# Side-chain replacements in a minibinder against phosphocarrier protein

The target is a bacterial phosphocarrier protein.

Target sequence: MESRVSFLSTKMLTKEVTIINKLGLHARASAKLTRLANQFQSEVWLTRNGRKVNAKSIMGVMTLAANKGSIIEIEVAGIDEFEALQALTTLINDHFGEGE

Starting minibinder: MSIDEVLEKSGLPRKIMELLKKLLKKIQKYVDDEEFFEQQMFDQVEFVKQNPNEEEVIKEIRELIKQ

Predicted structure:
Amino acid sequence: MESRVSFLSTKMLTKEVTIINKLGLHARASAKLTRLANQFQSEVWLTRNGRKVNAKSIMGVMTLAANKGSIIEIEVAGIDEFEALQALTTLINDHFGEGE
Amino acid sequence: MSIDEVLEKSGLPRKIMELLKKLLKKIQKYVDDEEFFEQQMFDQVEFVKQNPNEEEVIKEIRELIKQ
């Protein structure tokens, strides 16, 4: 018997989300996303157009320049990964609390 | 620590300090957690110090300020 199928292989949870708030990932939205991501122990990464940034850095998130309609990929890995993914998805789908 | 205190102790070139101050002030308006903001300041200063390409750093900070 060869090596086990590596269920010890780390696979990040991934989800694509669409930015739907009017101003996109501008400074205020980026700060909210980062603050929320920093509440979790999991690593959180965002990718847009091949650019991957650490979601726990406000400036990193701003460099994505994700406007309304942009699709980003969220990748999470850690002990609280399901909670982190759910919370981040909810914040994004709630227009970062911006009402629009 | 204030933005000025962090930047004065950073050792960064004057031009980069001026630009980073503008960016940090822009971000500060949206962060009410002083400890979280302070950690973001330190992290950004260290990131910038590790990039030897001053022109690249200046360009990136200018773009972020415009957002």

Every structure here, and every gain, loss or tie in binding, is a computational estimate rather than a measurement.

## 1. I27L/D33E

The I27L/D33E candidate is predicted to be affinity-neutral. In binder helix 2, Ile27 touches target Ile58, Met59 and Met62; leucine, similarly hydrophobic, trades Met62 for target Ala27. In the following loop, Glu33 still meets target Arg35 but lacks the salt bridge Asp33 made. The starting design remains the reference, the best so far, on which the next candidate is built.

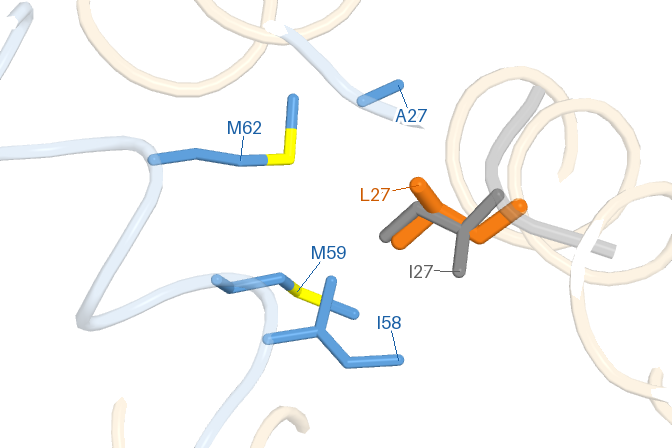
I27L, with the old side chain gray, the new one orange, and target Ala27, Ile58, Met59 and Met62 blue. Dashes in these pictures mark polar contacts in a single prediction; the text counts only contacts that most of the models share.

## 2. L23E/Q40M

Modelling L23E/Q40M suggests far poorer binding. In the reference, Leu23 in helix 2 rests on target Met59, while Gln40 in helix 3 hydrogen-bonds to the backbone of target Lys56 and Ile58. The candidate cannot be placed reliably on the target. Either a charge against methionine or the loss of glutamine's amide could be responsible.

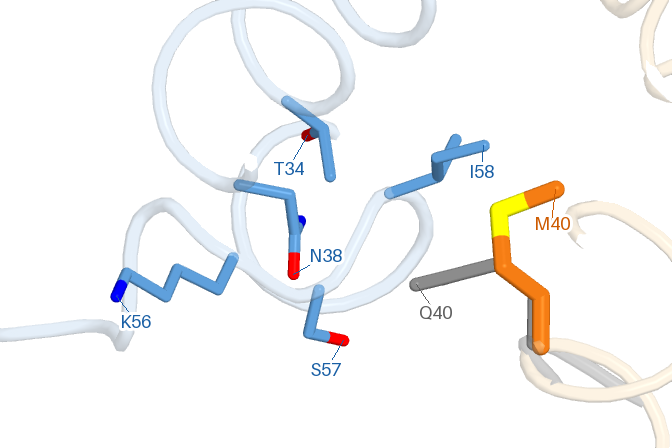
Q40M laid onto the reference pose, with target Lys56, Ser57 and Ile58.

## 3. Q40M/L64Q

With Q40M/L64Q, predicted affinity falls steeply, and again no dependable binding mode emerges. Besides removing the Gln40 amide, this puts a polar group in helix 4 where Leu64 covered target Met59, Met62 and Thr63. Q40M is common to both losses, which makes it suspect, but each partner replacement could be damaging too.

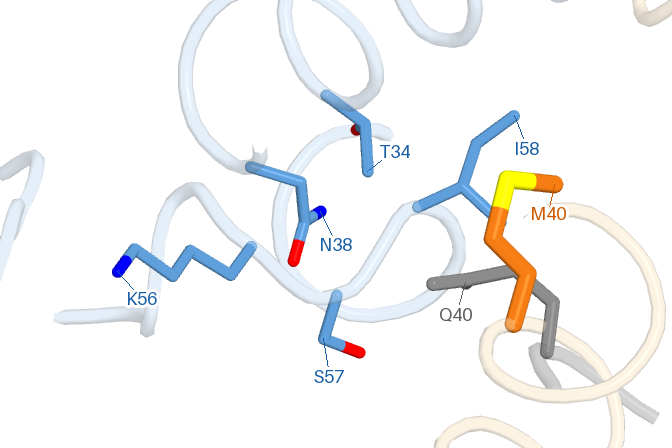
Q40M with target Thr34, Asn38, Lys56, Ser57 and Ile58.

## 4. Q28E/F47L

As I read the prediction, Q28E/F47L is a gain for binding. Neither position 28 in helix 2 nor position 47 in helix 3 touches the target consistently, before or after, so the contacts don't explain it. Both replacements carry forward in the new reference.

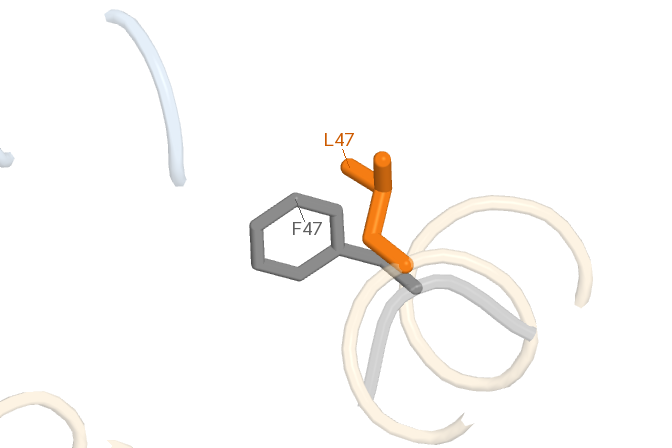
F47L, with no target residue near enough to draw.

## 5. D43L/Q50K

In the modelled complex, D43L/Q50K is an affinity-neutral change. Both sites lie in helix 3. Leu43 reaches target Ser57, whereas Asp43 had no lasting contact, and position 50 stays out of the interface. Leucine against a small polar side chain presumably offers little, and the reference stands.

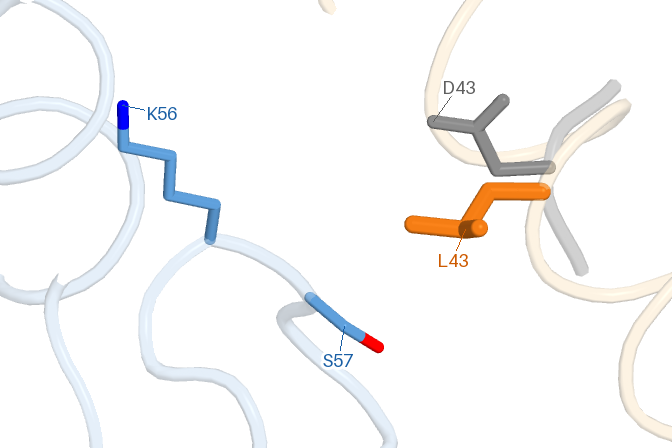
D43L with target Lys56 and Ser57.

## 6. D32P/D43L

The calculation for D32P/D43L suggests much poorer binding, with no trustworthy placement. In the reference, loop residue Asp32 forms a salt bridge with target Arg35. Since D43L was tolerated in candidate 5, proline is the likelier culprit. Beyond removing the charge, it restricts the backbone and may distort the connection between helices 2 and 3.

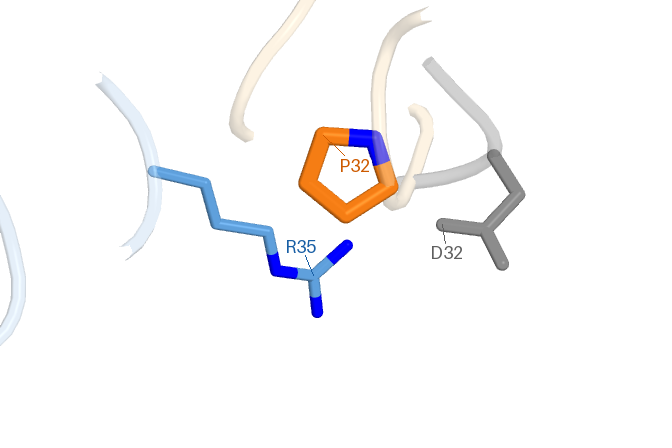
D32P superimposed on the reference pose, with target Arg35.

## 7. D43L/E60M

With D43L/E60M, computed affinity stays about where it was. Leu43 again meets target Ser57. In helix 4, Met60 keeps Glu60's contact with target Thr63 and adds Met59, which binder Val48 now touches too. Binder Asp33, however, loses its salt bridge to target Arg35. These shifts may offset each other, and the candidate is not kept.

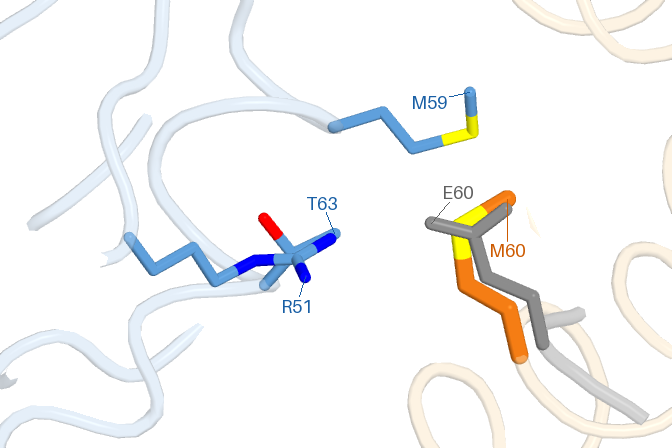
E60M with target Arg51, Met59 and Thr63.

## 8. Q44S/E60M

I read Q44S/E60M as a large predicted gain for binding. The replaced residues keep their partners: position 44 in helix 3 touches target Met59, and position 60 touches target Thr63. What changes is that binder Leu47 and Val48 both close in on Met59.

The small serine plausibly makes room for these hydrophobic neighbours to approach. E60M brought no gain alongside D43L, which points toward Q44S, but serine is not tested alone and the pair may cooperate. This becomes the reference.

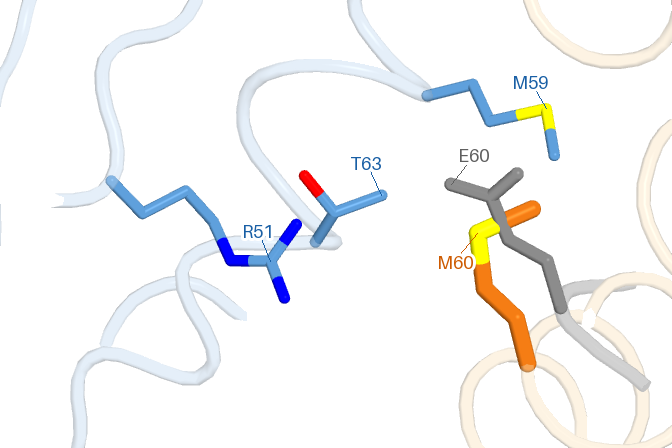
E60M beside target Arg51, Met59 and Thr63.

## 9. L23R/Y30W

L23R/Y30W is predicted to be strongly affinity-reducing. In helix 2, Trp30 lies against target Ala27 and Arg28, as tyrosine did. Leu23 touched target Met59 and Met62, but Arg23 keeps only Met62, and binder Val48 also loses Met59. I suspect the charge disrupts packing around that methionine, although tryptophan's bulk may contribute.

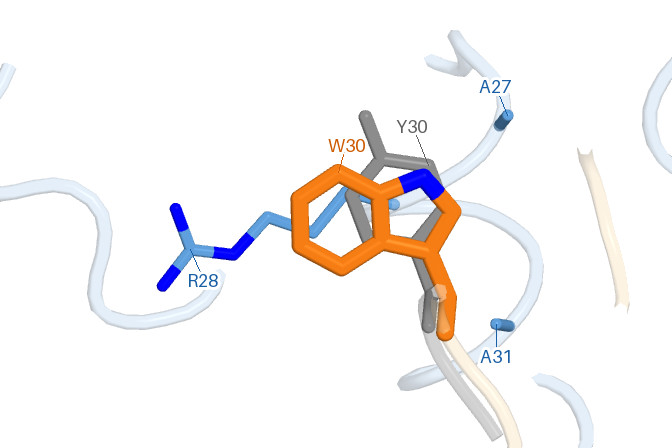
Y30W with target Ala27, Arg28 and Ala31.

## 10. F36D/S44W

Modelling F36D/S44W points to far weaker binding and yields no convincing complex. Phe36 in helix 3 normally spreads across target Thr34, Arg35, Asn38 and Ile58, a surface that a short, charged aspartate could hardly cover. Tryptophan at binder position 44 may also crowd target Met59. The two effects cannot be separated.

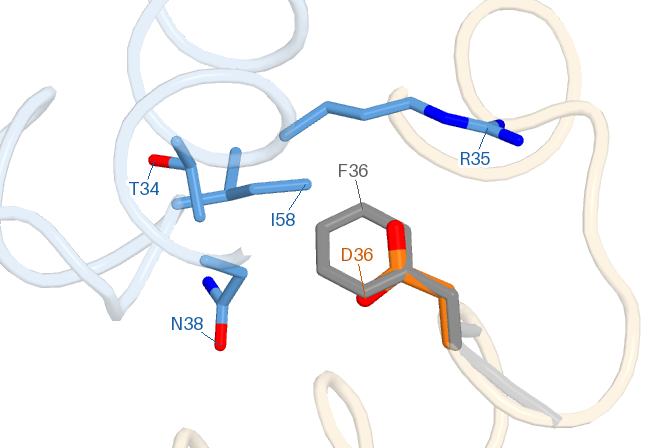
F36D laid onto the reference pose, with target Thr34, Arg35, Asn38 and Ile58.

## 11. L47Q/V48A

With L47Q/V48A, expected affinity holds roughly steady. Gln47 still touches target Met59 and, along with binder Asp43, gains a hydrogen bond to target Ser57. Binder positions 20, 44 and 48 lose Met59, while Met60 picks it up. The new polar contacts may compensate for thinner packing; the reference is unchanged.

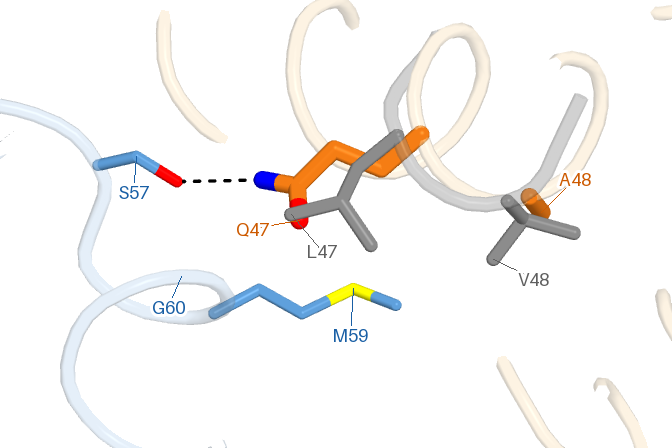
L47Q/V48A with target Ser57, Met59 and Gly60.

## 12. K26F/L64K

To my eye, K26F/L64K is a large loss for modelled binding. Phe26 in helix 2 retains lysine's contact with target Ala27. Lys64 keeps target Met62 but gives up Met59 and Thr63, and it hydrogen-bonds to the Met62 backbone while binder Gln67 ceases to. Lost hydrophobic cover at position 64 seems the likelier cause, consistent with candidate 3.

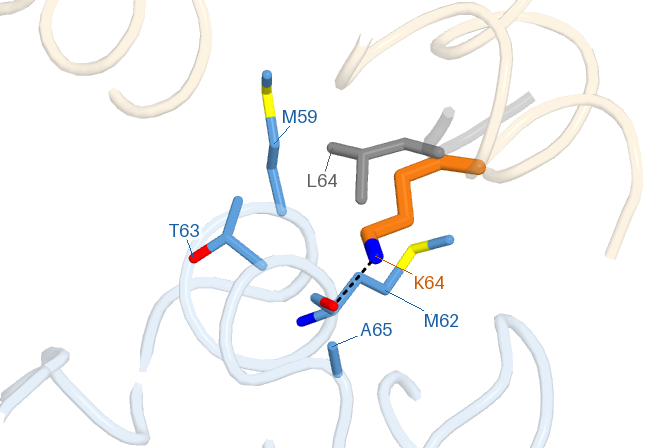
L64K with target Met59, Met62, Thr63 and Ala65.

## 13. Y30E/L47G

The Y30E/L47G candidate is computed to be affinity-neutral. Glu30 preserves the contacts with target Ala27 and Arg28, and its charge may suit the arginine. Gly47 loses target Met59, as do binder Leu20 and Leu64. The contacts don't explain why this costs so little. Neither replacement is kept.

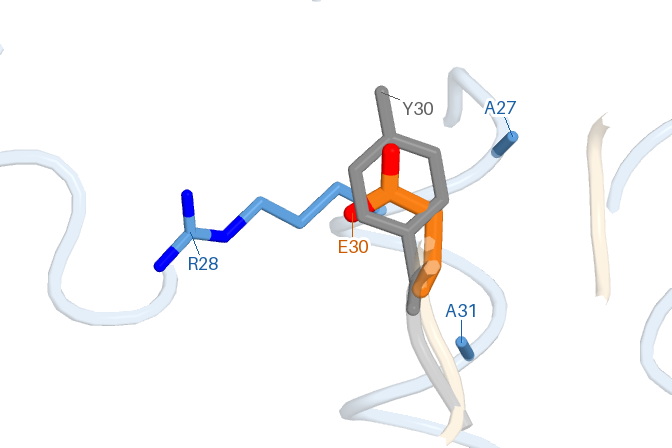
Y30E with target Ala27, Arg28 and Ala31.

## 14. L23G/Y30F

The prediction for L23G/Y30F is much poorer binding. Phe30 retains tyrosine's partners and adds a hydrogen bond from its backbone to target Arg35. Gly23 abandons target Met59 and Met62, while binder Ile27 loses Met62 and Leu64 loses target Thr63. Glycine probably does the damage, leaving a cavity and perhaps loosening helix 2.

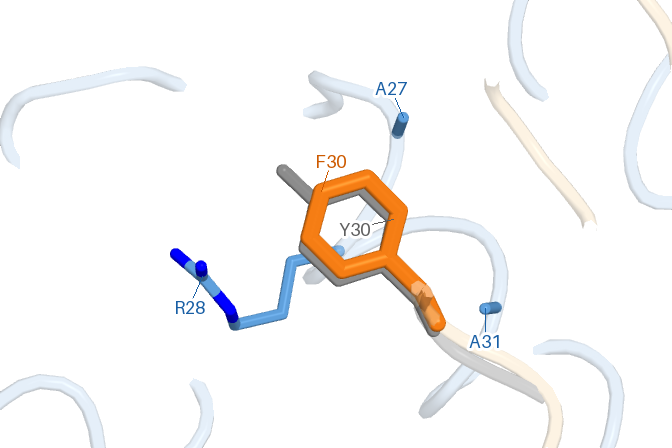
Y30F with target Ala27, Arg28 and Ala31.

## 15. L23F/D32E

With L23F/D32E, predicted affinity hardly moves, so the reference stays. Phe23 covers target Met59 and Met62 as leucine did, although binder Ile27 loses Met62. Glu32 gives up the salt bridge to target Arg35. That bridge therefore looks dispensable, supporting a backbone explanation for candidate 6.

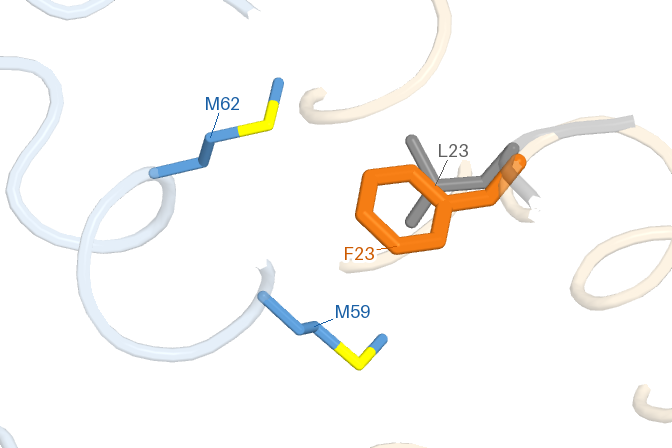
L23F with target Met59 and Met62.

## 16. I27R/V48K

I see I27R/V48K as a heavy predicted loss, with no reliable docking arrangement. In the reference, Ile27 sits against target Ile58 and Met62, and Val48 against target Met59. Both replacements put long, positively charged side chains at this nonpolar patch, where shedding their water would presumably be costly.

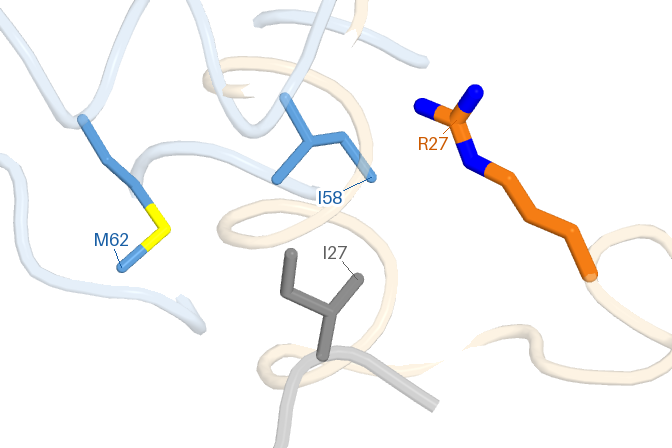
I27R overlaid on the reference pose, with target Ile58 and Met62.

## The resulting design

The best design overall is candidate 8, which carries Q28E/Q44S/F47L/E60M and is predicted to bind far better than the start, through a confidently modelled interface.

Final sequence: MSIDEVLEKSGLPRKIMELLKKLLKKIEKYVDDEEFFEQQMFDSVELVKQNPNEEEVIKMIRELIKQ

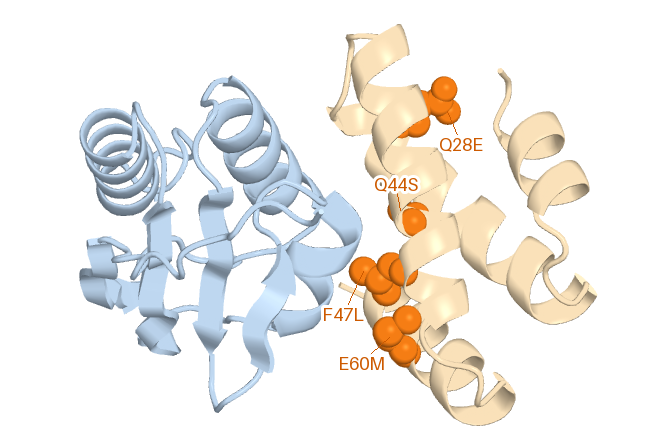
The whole final complex, with the target pale blue, the binder pale orange and side chains that differ from the start as orange spheres.

## What this target wants

The predictions favor hydrophobic cover over target Ile58, Met59 and Met62, supplied chiefly by binder positions 23, 27 and 64. Leucine or phenylalanine fits at 23, isoleucine or leucine at 27, and leucine at 64. Nearby, a small Ser44 paired with Met60 is favored, apparently allowing closer packing around Met59.

The favored designs also keep the broad aromatic contact of binder Phe36 and the hydrogen bonds from Gln40 and Gln67 to the target backbone. Binder positions 30, 43 and 47 are more permissive, and individual salt bridges to target Arg35 appear optional.

Because replacements came in pairs, single-residue preferences remain inferences. On that footing, the predictions argue against charge at binder positions 23, 27, 36, 48 and 64, glycine at 23, proline at 32, methionine at 40 and a bulky ring at 44.